Editing a minibinder against a SMODS domain-containing nucleotidyltransferase

The target, from Bacillota: MSSKVTKNNHPMDVDTISLISKRYKTITKAVNEDFWNSSSETSHSRYVGSYGRGTAIGTSDLDVLFELPNEEYDHFTSLNGNGPSRLLQAVKNAILDTYPKTDVKGDGQVVVVKFSDGMKFEILPAFRNLDWFENWDGTYTYPVDCQVKLTHFYT

The 69-residue starting binder: MSKKAKKFIKYIKEKGWPYVVDYDDDGNAMIFVASEEPIDPKKFGIDEDPDSNPDTPFALFRFPKKDNQ

The site spans a target helix carrying I17, I20, S21, Y24 and K25, a strand from S45 to G49, and loops bearing M12, T42, S50 and Y51. The binder meets it with three strands and neighboring loops. Every structure and outcome here is computed, and none is a laboratory measurement. The starting binder is the first lead.

1. Binder loop residue P50 grazes target R46. True or false: P50L is predicted to favor binding? True, and the variant becomes the current lead. Leucine also just grazes R46, so its own contacts don't explain the gain. Elsewhere, binder L60 settles against target Y47, while binder D51 loosens its hold.

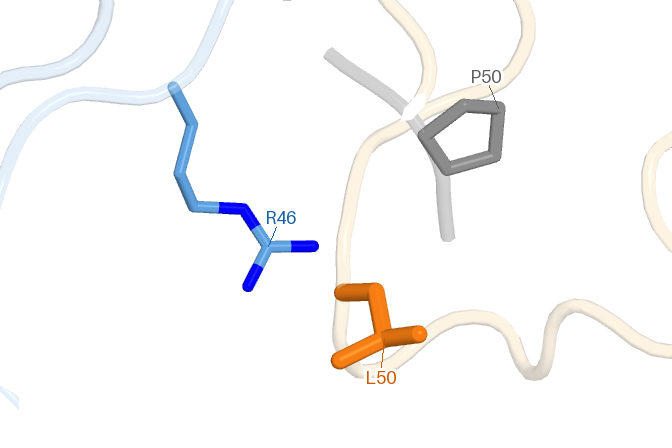
P50L near target R46, with the old side chain gray, the new one orange and target residues blue. The close-ups each come from a single predicted structure, whose polar contacts are dashed; the description keeps to bonds found in a majority of the models.

2. V20, on the binder's first strand, rests against target I17 and S18. Can V20M out-bind the current lead? No, it is predicted to fall short, with no reliable placement on the target. Methionine may be too long to sit so close to the helix.

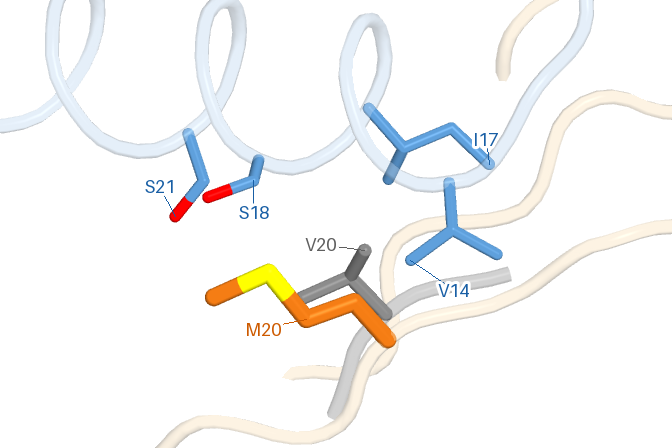
V20M with target V14, I17, S18 and S21.

3. On the same strand, binder D24 leans on target T42. If only improvements are worth keeping, does D24H qualify? It doesn't; predicted binding goes down, and the complex's arrangement is uncertain. A bulky ring may be a poor substitute for a small acid here.

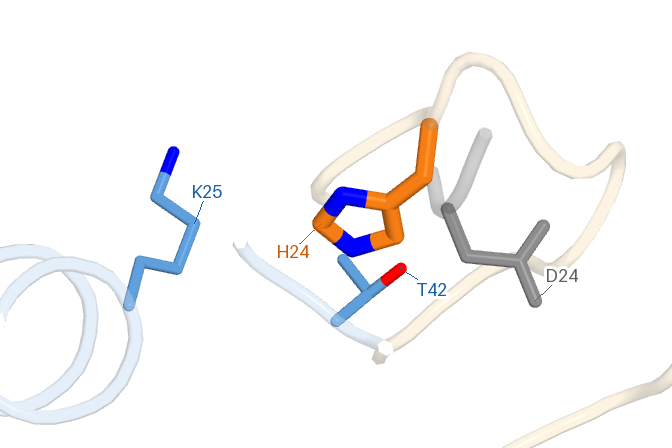
D24H with target K25 and T42.

4. Binder loop residue P18 lies against target I17. Would P18M bind less well than the current lead? Yes, far less well in the prediction, and no dependable binding position emerges. Proline's rigidity may shape the approach to the first strand.

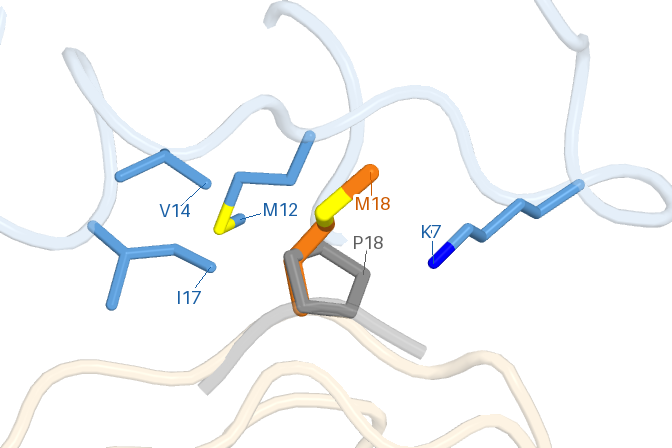
P18M with target K7, M12, V14 and I17.

5. Binder D24 still contacts target T42. Is D24E expected to keep, gain or lose binding? It is likely to keep it, and the lead stays unchanged. The binder moves, but glutamate retains both the T42 contact and the negative charge, which may be why the extra length is tolerated.

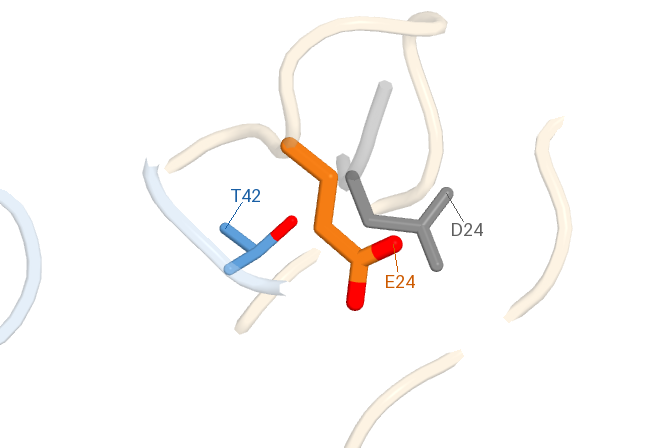
D24E beside target T42.

6. Binder loop residue D51 brushes target R46 and Y47. True or false: D51L is predicted to favor binding? False; it would disfavor it. Leucine only skims Y47 and V48, probably too little to repay losing a negative charge near R46.

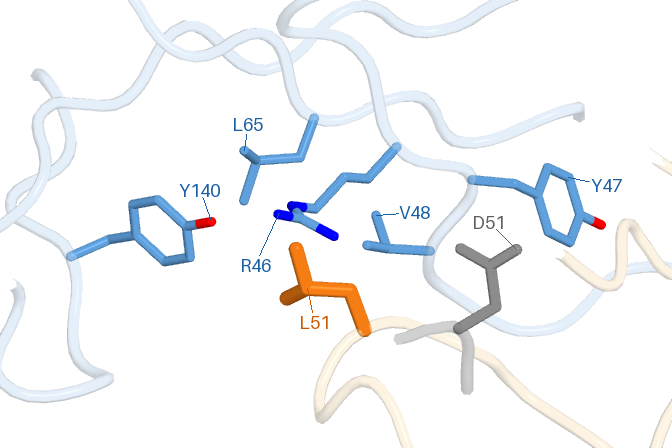
D51L with target R46, Y47 and V48.

7. F32, on the binder's second strand, makes only glancing contact with target I17 in the current lead. Can F32W out-bind that design? Yes, by a large predicted margin, and it takes over as lead. The binder repositions, with tryptophan nestled against target I17, I20, S21, Y24 and Y47 and hydrogen-bonded to S21. The larger ring appears to fill a mostly hydrophobic hollow between helix and strand.

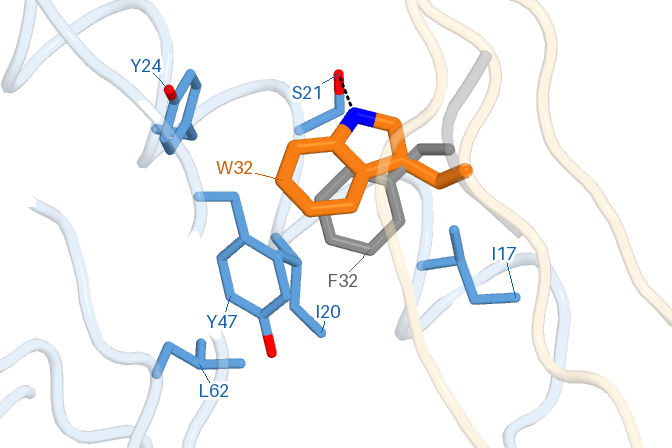
F32W among target I17, I20, S21, Y24, Y47 and L62.

8. Binder loop residue E36 has no lasting contact with the target. Does E36S qualify as an improvement? It doesn't; predicted binding is flat, so the edit is dropped. Serine also stays clear, suggesting that this position contributes little.

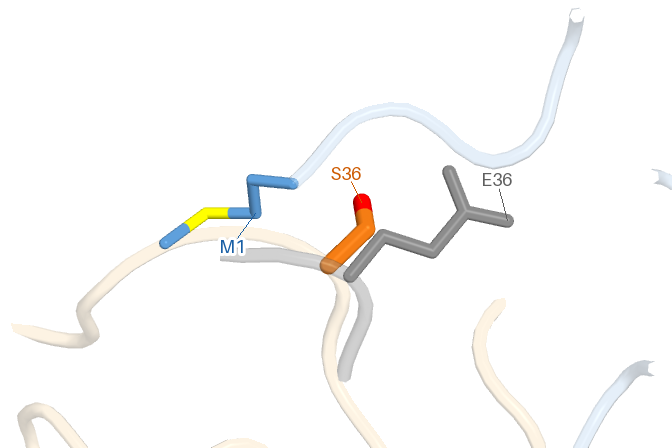
E36S, shown with target M1.

9. This trial combines M30H, L50D, T56A and R62F. Binder M30 sits against target Y24, K25 and T42, and binder R62 hydrogen-bonds to Y24 and the backbone of T42 and S45. Binder L50 and T56 graze target R46 and Y51, respectively. Would the variant bind less well than the current lead? Yes, it is predicted to be much weaker. H30 keeps only T42, D50 and F62 lose touch, and A56 skims target Y51 and G52. Lost packing and hydrogen bonds are plausible causes, but no edit can be singled out.

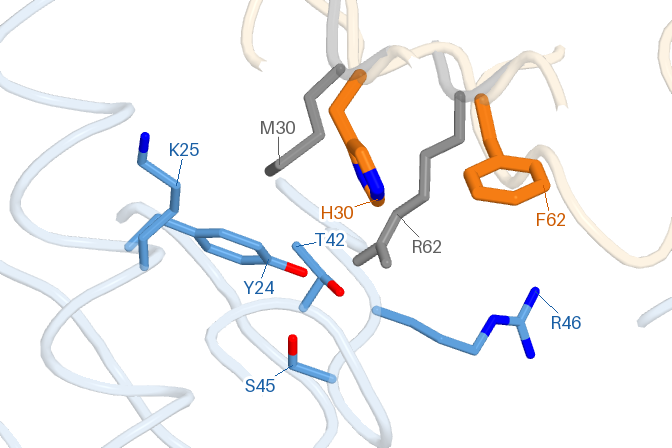
M30H and R62F with target Y24, K25, T42, S45 and R46.

10. This trial combines N53D, T56S, F58L and L60R. Binder loop residues N53 and T56 brush target V48 and Y51, respectively. On the third strand, F58 presses against target M12, I17, I20, Y47 and L62, and L60 against Y24 and Y47. Is the variant expected to keep, gain or lose binding? It is likely to gain, and all four edits enter the current lead. In the adjusted complex, D53 pairs backbones with target V48 and rests on Y51, while S56 hydrogen-bonds to target S50. L58 keeps most of the hydrophobic contacts and adds a backbone hydrogen bond to Y47. R60 preserves the packing and hydrogen-bonds to Y24. The added polar pairing may explain the gain, though the credit belongs to the group.

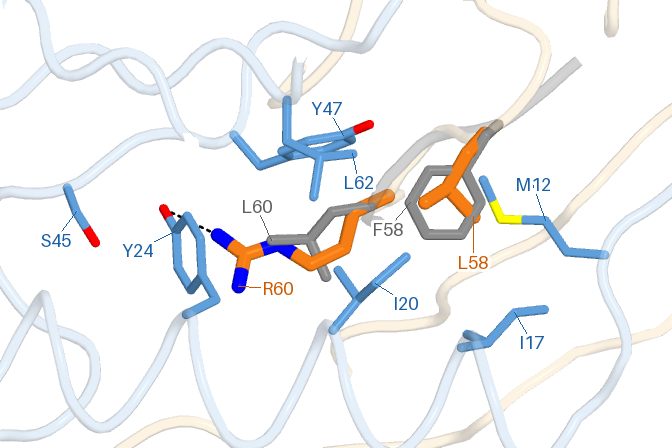
F58L and L60R with target M12, I17, I20, Y24, Y47 and L62.

11. Binder D24 lies against target T42. True or false: D24L is predicted to favor binding? False; it would strongly disfavor it. Leucine still touches T42, although binder S52 loses a hydrogen bond to the target's Y47 backbone. Given the histidine and glutamate results, this position seems to prefer an acid, for reasons the T42 contact alone doesn't explain.

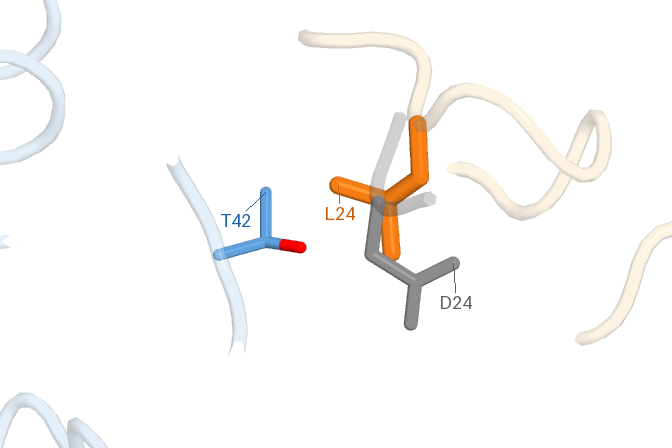
D24L beside target T42.

12. Binder W32 nestles against target I17, I20, S21, Y24 and Y47. Can W32N out-bind the current lead? No, it is predicted to fall far short. The binder shifts, and asparagine offers a hydrogen bond to Y47 but none of the packing. A small polar group probably leaves the hollow unfilled.

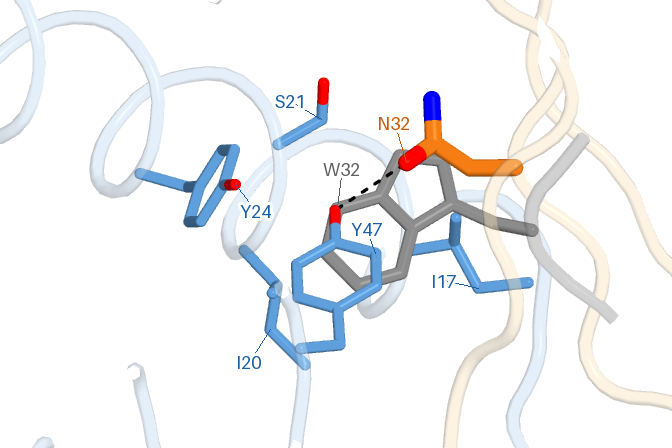
W32N among target I17, I20, S21, Y24 and Y47.

13. This trial combines Y19F, D22Y, P57R and R60F. Binder Y19 grazes target V14 and I17, and binder P57 grazes target S50 and T55. Binder D22 hydrogen-bonds to target S21 and forms a salt bridge with K25, while binder R60 rests on target Y24 and Y47, hydrogen-bonding to the former. Does the set qualify as an improvement? It doesn't; predicted binding drops sharply. F19 and R57 remain marginal. Y22 and F60 lie against their predecessors' partners without the polar bonds, a likely cost that cannot be assigned to one edit.

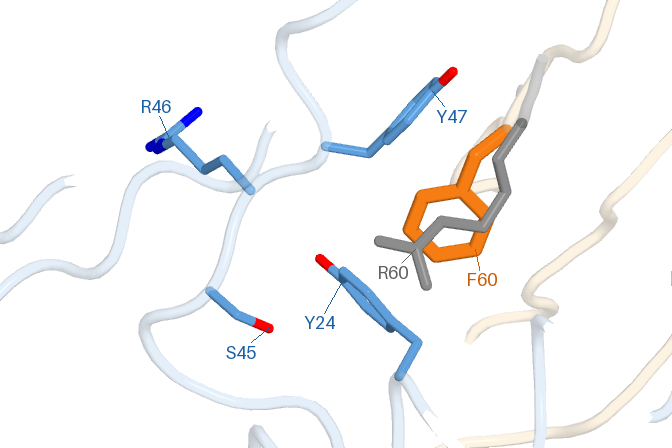
R60F with target Y24, S45, R46 and Y47.

14. Binder R60 both hydrogen-bonds to target Y24 and lies against Y24 and Y47. Would R60H bind less well than the current lead? Yes, less well according to the prediction. The binder moves, and histidine touches both tyrosines without the hydrogen bond, perhaps because it lacks arginine's reach.

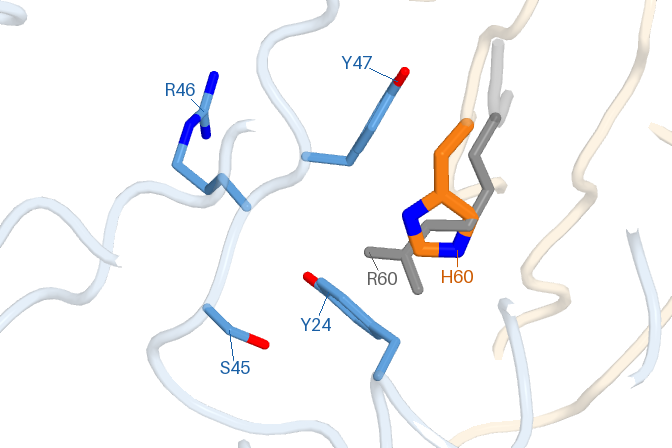
R60H with target Y24, S45, R46 and Y47.

15. Binder L58 fits against target M12, I17, I20 and Y47. Is L58E expected to keep, gain or lose binding? It is likely to lose a great deal, and the binder cannot be placed with any certainty. Burying a charge among these hydrophobic residues is probably costly.

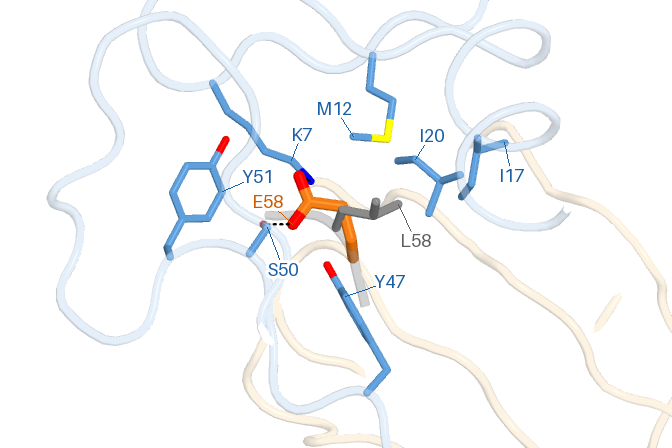
L58E with target M12, I17, I20 and Y47.

16. Binder L58 holds that hydrophobic patch and makes a backbone hydrogen bond to target Y47. True or false: L58V is predicted to favor binding? False; it would disfavor it heavily. Valine keeps the backbone bond, but its side chain reaches only M12, and the neighboring binder loop loses hydrogen bonds to the target strand. Hydrophobicity apparently needs enough length to go with it.

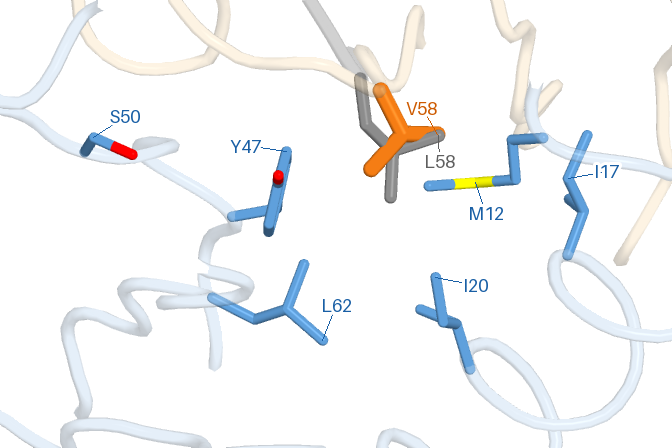
L58V with target M12, I17, I20, Y47 and L62.

17. Binder R60 lies along target Y24 and Y47, hydrogen-bonded to Y24. Can R60Y out-bind the current lead? No, it falls far short in the prediction. Tyrosine touches both rings without that bond, and as the binder shifts, its D25 loses hydrogen bonds to target S40 and T42. As with histidine, a ring seems unable to replace arginine's flexible, polar reach.

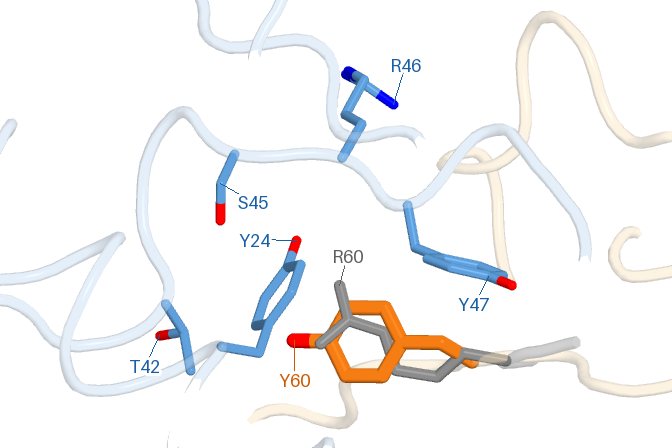
R60Y with target Y24, T42, S45, R46 and Y47.

The overall best design comes from trial 10 and carries F32W, P50L, N53D, T56S, F58L and L60R. Its interface is modelled with confidence, and it is predicted to bind far better than the start.

Its sequence: MSKKAKKFIKYIKEKGWPYVVDYDDDGNAMIWVASEEPIDPKKFGIDEDLDSDPDSPLARFRFPKKDNQ

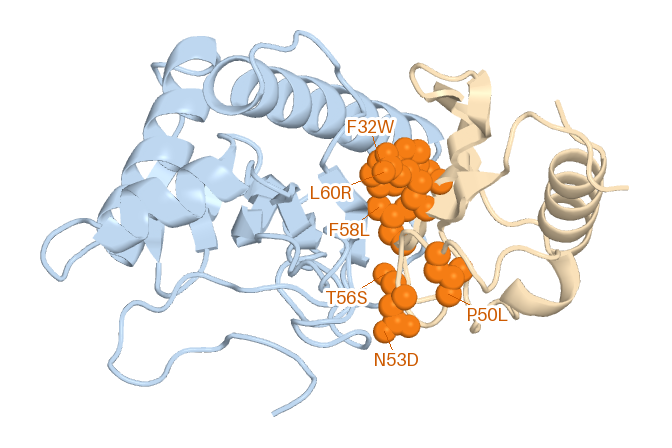
The final complex, with the target pale blue, the binder pale orange and side chains that differ from the start as orange spheres.

What does this target want from a binder? The predictions favor a hydrophobic core against target M12, I17, I20, Y24 and Y47, supplied by tryptophan at binder position 32 and a sizable nonpolar residue such as leucine at 58. Around it they favor polar contacts: binder R60 reaching target Y24, binder D22 pairing with target K25, binder D25 bonding to the target's T42 loop, and binder residues 51 to 56 hydrogen-bonding along target Y47 to S50. Binder position 24 does best with an acid, and P18, V20 and D51 are worth keeping. The predictions argue against a small polar residue at binder position 32, a shorter or acidic one at 58, rings at 60, methionine at 18 or 20, and leucine in place of the acids at 24 and 51.